The target is a bacterial transcription activator effector binding domain-containing protein from Eubacteriales.

Target sequence: MLKPYIVEKGVMRFVGRSAKMGGTKPTGEDIGSLFQNRSEIFEKVPNPVDDKFYGITINFCNSSKDSRQDYWLCKEVTCFWSGGETGKIERLKTDMETLVLPATRWLYIPTRYDDPFVRSLSPEEFKGDPSYLTPYVYGWGCLWLKENGYERQDYPIELEIYGLQDGYEKDNGGPGADLTLAIPLV

Starting minibinder sequence: MLEVLKSEGTTVIARVDGVLVIMPIPRELGDNPEVLAEYDEEADTLRVRYEGRVVSEIPLSPRRR

Predicted starting complex, target first:
């Protein structure tokens, strides 16, 4: 059984790389290649808050029929640059990308893909990459919010948080969640 | 260098000098064409205004200048 909890966060700032996914396939880079190269990406991130890293989905669903999404593989940072004399955000590398998310509350959903409950959320049998299950966990989270008197924010953002080590026997030193999935709430 | 990429519902997605910013706007103003985004360079802050009032803002960095 999933055991979500609510976290309040201020403005979060991220540095990393993104893949353009969904809809028409506009680029060659994909989520798999980002993860394969993540050590190189993370080595270049300035001022990381901690050792955690994030997969961030941004959905560009507009009134057009083109349902596009970006996937960011990134770390939270305290600021985007080094040096102290400008009031401006300075790019540290030409190929690094930067993202700012608003202050909001989040529903954190510690998740293991081998959890029978998580697998039961999909109407189809799981095959191949276990990350296929993540949209169903987000859907469960949205229902959980409604059932508990909360309302999801309309921000088109979903988080995958790696290295948080919450839930799933965390107090006994056993394996924690594979990741913590997060959706924003009002 | 402010580019508004999407303004729909409770969300504005914008780019300021290469920084992608997702910021909220009040639900009642989500589709209002008179909602204006502006970047305050001195404060390094993205703001959304309606009828002269700031209705949302997000600082891009913890320091000014």
């Amino acid at each position: 059984m999933l055991k979500p909890y609510i976290v309040e966060k201020g403005v979060m700032r991220f540095v990393g790389r993104s893949a353009k996914m969904g809809g028409t396939k506009p680029t060659g880079e994909d989520i798999g290649s980002l993860f394969q190269n993540r050590s190189e990406i993370f080595e270049k991130v300035p001022n990381p808050v901690d050792d955690k890293f994030y997969g961030i989905t941004i959905n560009f669903c507009n009134s057009s029929k083109d349902s596009r999404q970006d996937y960011w593989l990134c770390k939270e940072v305290t600021c985007f640059w080094s040096g102290g004399e400008t009031g401006k955000i300075e790019r540290l590398k030409t190929d690094m990308e930067t993202l700012v998310l608003p202050a909001t509350r989040w529903l954190y959903i510690p998740t293991r893909y081998d959890d029978p409950f998580v697998r039961s959320l999909s109407p189809e049998e799981f095959k191949g990459d276990p990350s296929y299950l993540t949209p169903y966990v987000y859907g469960w989270g949205c229902l959980w919010l409604k059932e508990n008197g909360y309302e999801r924010q309309d921000y088109p953002i979903e988080l995958e948080i790696y290295g948080l080590q919450d839930g799933y026997e965390k107090d006994n030193g056993g394996p924690g969640a594979d990741l913590t999935l997060a959706i924003p709430l009002v | 260098m402010l580019e508004v990429l999407k303004s729909e519902g409770t969300t504005v997605i914008a780019r300021v000098d290469g920084v992608l910013v997702i910021m909220p706007i009040p639900r009642e103003l989500g589709d209002n064409p008179e909602v204006l985004a502006e970047y305050d360079e001195e404060a390094d802050t993205l703001r959304v205004r309606y009828e002269g009032r700031v209705v949302s803002e997000i600082p891009l960095s913890p320091r000014r200048r």

All structures and binding outcomes described here are computed, and none has been measured.

With Glu8Ser, the binder is predicted to bind the target about as tightly as the starting design, which remains the baseline. Glu8, in the binder's first strand, only grazes target Cys61 and Ser63, and serine makes no lasting contact, so there seems little to lose.

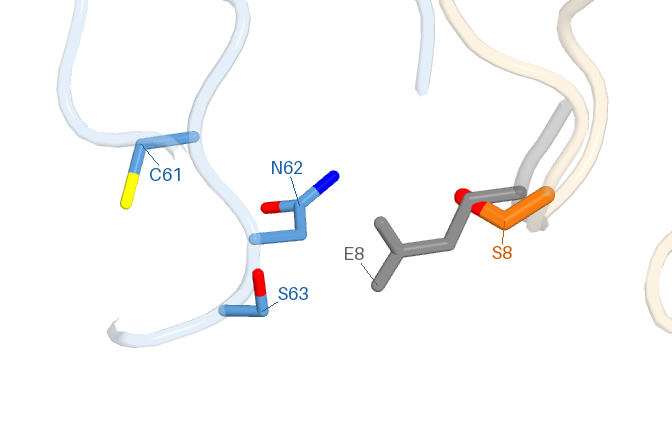
Glu8Ser beside target Cys61, Asn62 and Ser63, with the old side chain gray, the new one orange and target residues blue. These views use one predicted model apiece and draw its polar contacts as dashes; the text counts only contacts that most of the models share.

Against the baseline, Val19Thr is predicted to give a better binder. Val19, in the third strand, rests against target Phe80 and Thr98. Threonine has nearly the same branched shape and keeps this packing, while adding a hydrogen bond to Thr98 that probably explains the gain. The edit is carried forward.

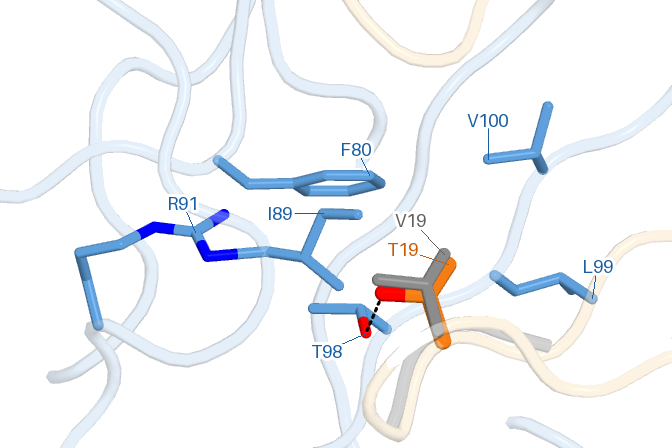
Val19Thr among target Phe80, Thr98 and Leu99.

With Lys6Glu and Asp17Asn, predicted binding improves. In the first strand, Lys6 merely brushes target Phe60, whereas glutamate lies against Phe60 and Cys61 and hydrogen-bonds to the Cys61 backbone. Binder loop residue 17 loses its faint contact with target Ile89 and Glu90, but also sheds a negative charge near that glutamate. Either edit could be responsible, and both join the baseline.

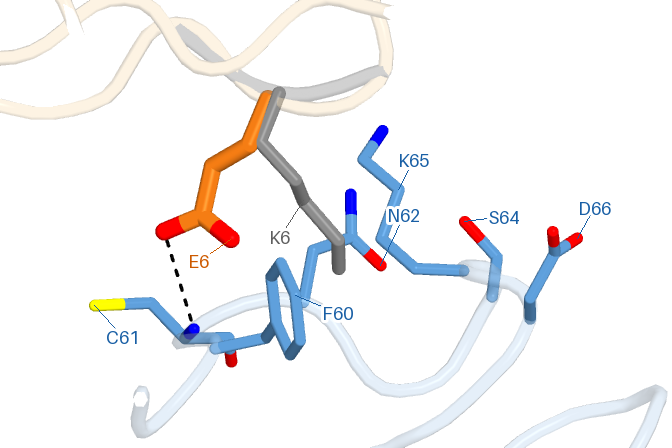
Lys6Glu near target Phe60, Cys61 and Lys65.

Relative to the baseline, Glu34Asp makes the modelled interaction neither stronger nor weaker. Neither acid holds a contact with the target from this loop, and although binder Arg64 now meets target Ile89, the edit is not kept.

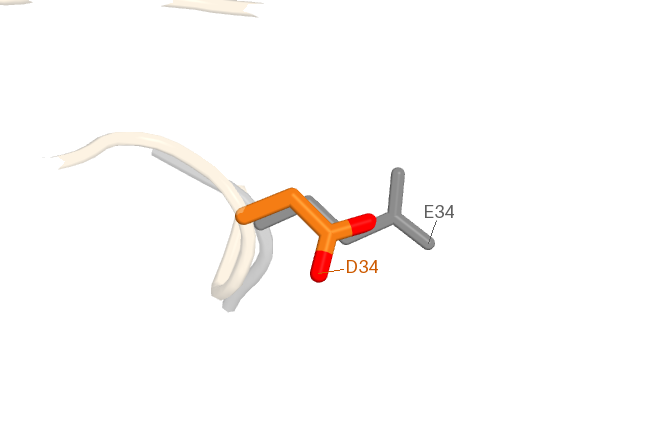
Glu34Asp, with no target residue close enough to draw.

With Leu20Pro, Arg27Phe and Ile58Val, the predicted affinity falls sharply, and the step is discarded. Binder Leu20 sits against target Trp72 and Leu99 and forms backbone hydrogen bonds with Thr98 and Val100. Proline keeps the packing but loses the Thr98 bond, as might be expected of a residue with no backbone NH. Phe27 gives up the loop's salt bridge to target Glu151, and binder Val58 no longer reaches target Val100 or Pro102. Disturbed strand pairing is a plausible cause, though it is not isolated.

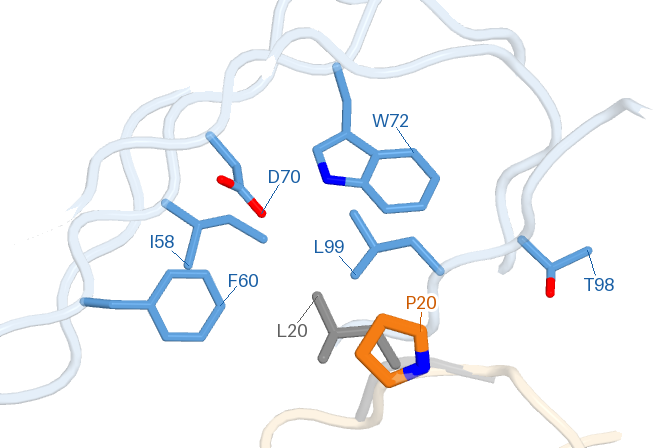
Leu20Pro near target Trp72, Thr98 and Leu99.

For the Glu8Lys variant, computed affinity stays level. Lysine settles against target Cys61, which glutamate only skims. Elsewhere, binder Thr11 gains a hydrogen bond to target Asp154, and binder Ile22 loses touch with target Tyr155. These shifts bring no net benefit, so the baseline stands.

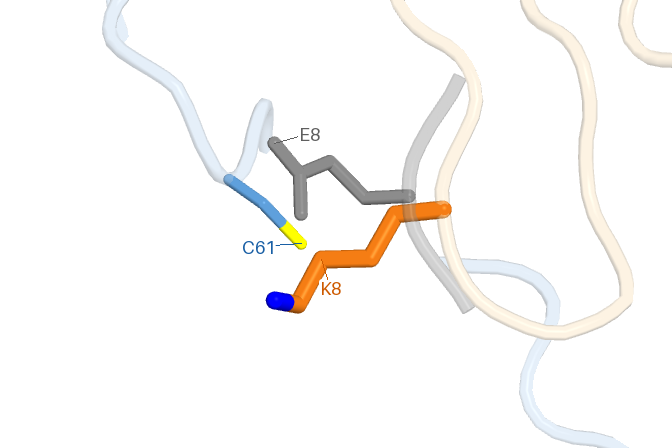
Glu8Lys beside target Cys61.

With Gly18His and Leu60Ala, the modelled binder appears to bind far less tightly, and both loop edits are dropped. His18 gains a backbone hydrogen bond to target Thr98, which glycine hardly contacts. Ala60 loses the backbone hydrogen bond from Leu60 to target Arg13 and only grazes Phe80 and Val100. Alanine could form the same bond, so its loss suggests that the loop has moved. Replacing a flexible glycine may also strain the turn before the third strand.

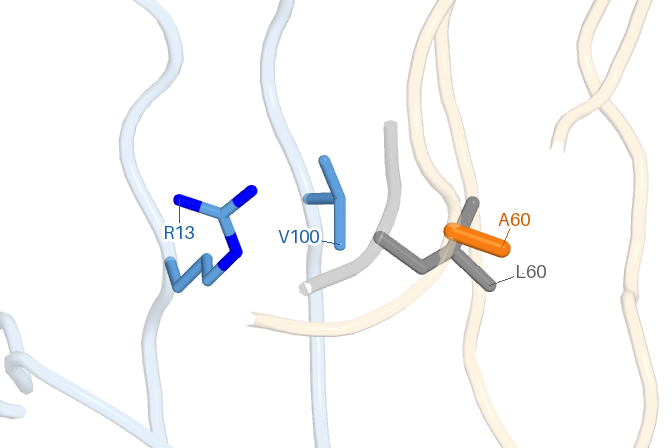
Leu60Ala near target Arg13 and Val100.

Against the baseline, Glu6Lys with Pro59Leu is predicted to leave binding essentially unchanged. Lys6 gives up the glutamate's hold on target Phe60 and Cys61, while Leu59, in the sixth strand, preserves the backbone hydrogen bond to target Arg13. Binder Ser61 switches from target Arg13 to Phe80. Either new contacts offset the losses or Glu6 contributes little. Neither edit is retained.

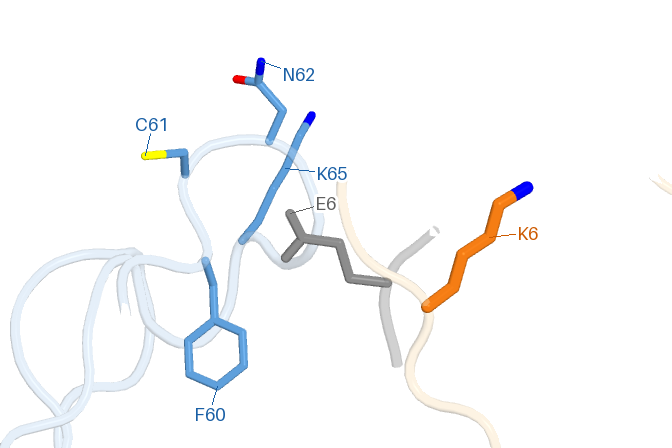
Glu6Lys near target Phe60, Cys61 and Lys65.

With Met23Val, predicted binding holds steady, and the baseline is kept. Although this position belongs to the binder's third strand, neither side chain engages the target, which probably explains its tolerance.

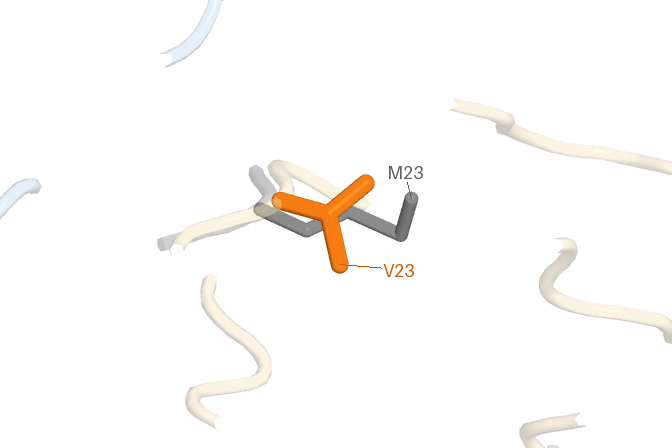
Met23Val, with no target residue within drawing range.

Relative to the baseline, Thr11Leu, Val35Asp and Ile58Val make the predicted interaction weaker. Leu11, in the second strand, lies against target Tyr155 as threonine does, but has no hydroxyl to offer nearby polar groups. Loop position 35 makes no stable target contact before or after. Binder Val58 retains target Val11 and Pro102 but loses Val100. These modest changes do not single out a cause, and the step is set aside.

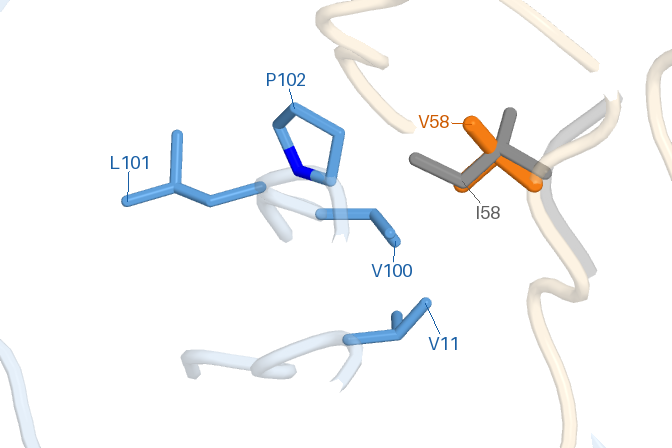
Ile58Val among target Val11, Val100 and Pro102.

With Leu20Glu and Ile22Glu, the computed affinity drops steeply, and no reliable bound arrangement emerges. In the baseline, binder Leu20 covers target Trp72 and Leu99, while binder Ile22 nestles among target Ile58, Leu101, Pro102, Tyr155 and Ile157. Burying carboxylates on this hydrophobic surface would cost them their hydration with little in return, the likely reason for the loss. The edits are rejected.

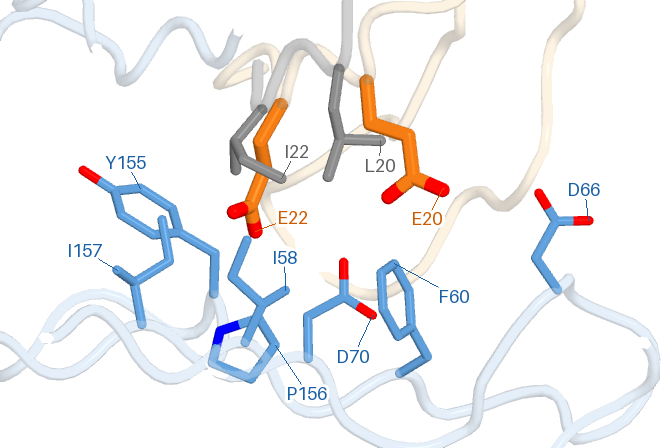
Leu20Glu and Ile22Glu, laid onto the baseline's pose, near target Ile58, Phe60, Asp70 and Ile157.

For the variant with Ile58Val alone, predicted affinity stays about the same, and isoleucine is retained. The shorter side chain keeps target Val11 but loses Val100 and Pro102. That extra reach seems dispensable, so the earlier losses involving Ile58Val probably depend on the accompanying edits.

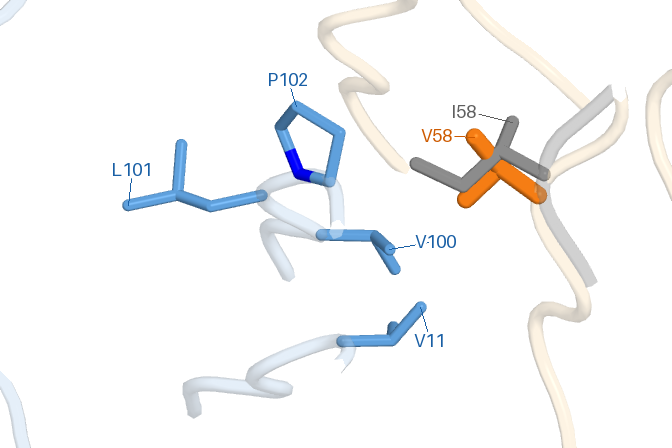
Ile58Val on its own, beside target Val11, Val100 and Pro102.

With Thr19Ile, Leu20Asn and Ile58Asp, the binder is expected to bind much less tightly, and it cannot be placed on the target with confidence. Isoleucine removes the hydroxyl suited to target Thr98, asparagine brings a polar amide to the site by target Trp72 and Leu99, and aspartate puts a charge where the binder meets target Val11, Val100 and Pro102. Each is a plausible mismatch, and none is carried forward.

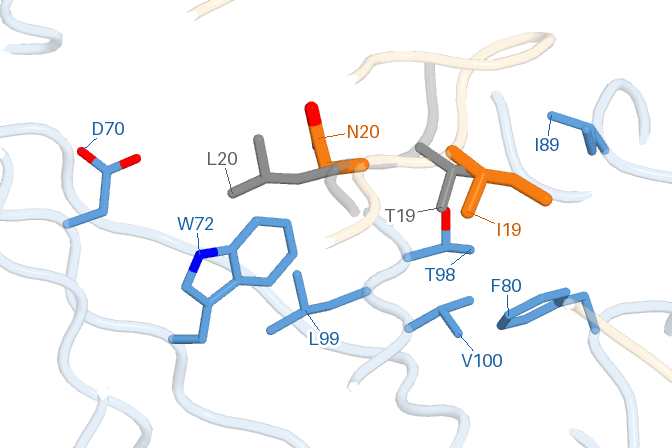
Thr19Ile and Leu20Asn near target Trp72, Phe80, Thr98 and Leu99.

Against the baseline, Leu5Val, Arg15Met and Arg27His are predicted to give an equivalent binder. Val5 loses the first strand's packing and backbone hydrogen bond with target Lys65 and just brushes Phe60. Position 15, in the second strand, stays clear of the target. His27 trades the salt bridge with target Glu151 for contact with Val186, suggesting that the bridge is replaceable. The baseline is unchanged.

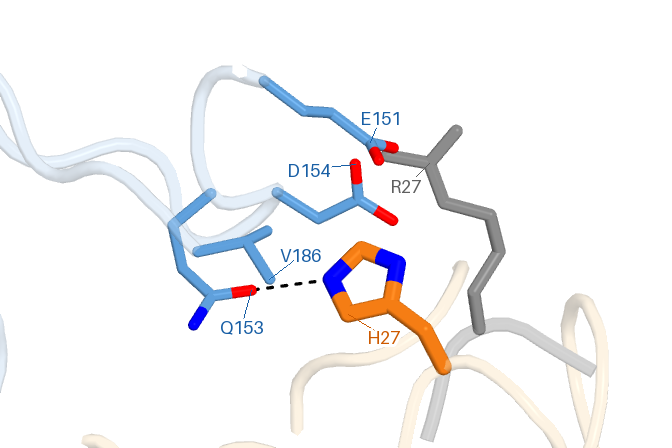
Arg27His near target Glu151, Asp154 and Val186.

With Leu20Val and Ile22Ser, modelled binding weakens, and the pair is discarded. Val20 still meets target Trp72 and Leu99, and both positions keep their backbone hydrogen bonds. Small, polar Ser22, however, loses all the isoleucine's hydrophobic packing, and binder Pro24 parts from target Tyr155. The vacated site at position 22 is the likelier cause, although valine's shorter reach may contribute.

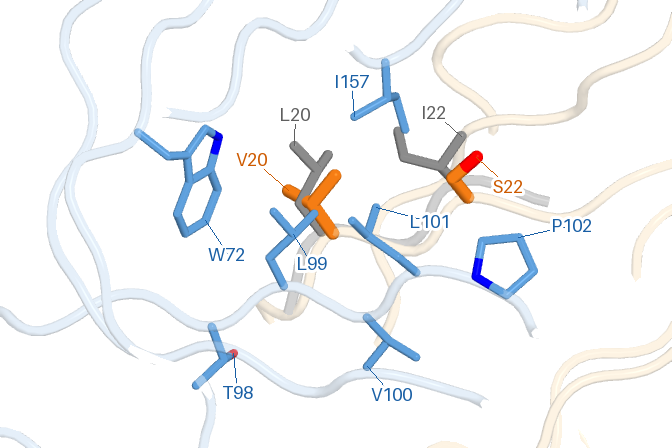
Leu20Val and Ile22Ser near target Trp72, Leu99, Leu101, Pro102 and Ile157.

Relative to the baseline, Glu8Lys, Val12Phe and Val48Leu make the predicted interaction stronger. Lys8 again rests against target Cys61, which brought no gain alone. Positions 12 and 48, in the second and fifth strands, have no lasting target contact before or after. Their larger side chains may adjust the binder's own packing, since neighboring Thr11 gains hydrogen bonds to target Asp154 and contact with Pro156. The three edits enter the baseline together.

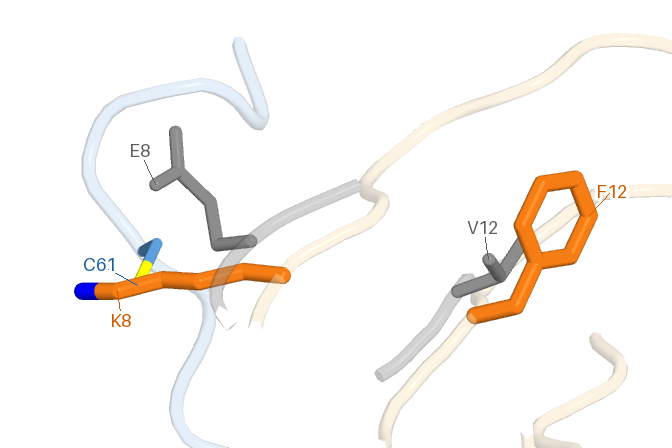
Glu8Lys and Val12Phe, with target Cys61.

With Glu6Leu, the predicted affinity stays where it was, and glutamate is kept. Leucine loses the packing with target Phe60 and Cys61 and the hydrogen bond to the latter, only skimming Ser63. As with the return to lysine, these contacts appear to matter little.

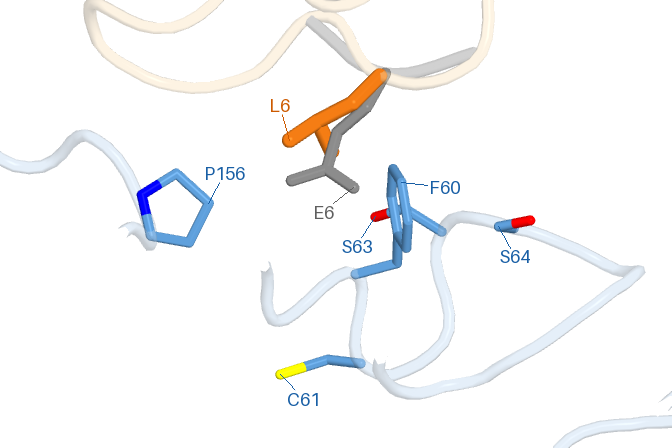
Glu6Leu near target Phe60, Cys61 and Ser63.

The best design overall carries Lys6Glu, Glu8Lys, Val12Phe, Asp17Asn, Val19Thr and Val48Leu. It is predicted to bind far better than the starting design, with a confidently modelled interface.

Final sequence: MLEVLESKGTTFIARVNGTLVIMPIPRELGDNPEVLAEYDEEADTLRLRYEGRVVSEIPLSPRRR

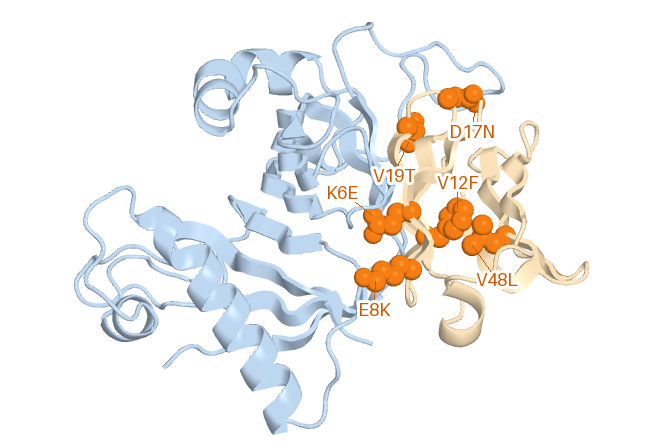
The final complex, with the target pale blue, the binder pale orange and side chains that differ from the start as orange spheres.

The predictions favor a binder whose third strand pairs with the target backbone at Thr98 and Val100. Along that strand, they favor hydrophobic side chains at position 20, against target Trp72 and Leu99, and at position 22, among target Ile58, Leu101, Pro102 and Ile157. Threonine at position 19, combining packing with a hydrogen bond to target Thr98, is the only gain traced to a single edit.

Around this center, the preferred design has isoleucine at binder position 58, where valine also serves, backbone hydrogen bonds from positions 59 and 60 to target Arg13, and threonines at positions 10 and 11 that hydrogen-bond to target Asp154. Binder positions 6, 8, 23, 27 and 34 appear more forgiving. The predictions disfavor proline at position 20, polar or charged residues at 20, 22 and 58, and replacing Gly18 and Leu60 together, although each of these warnings rests on steps with several edits.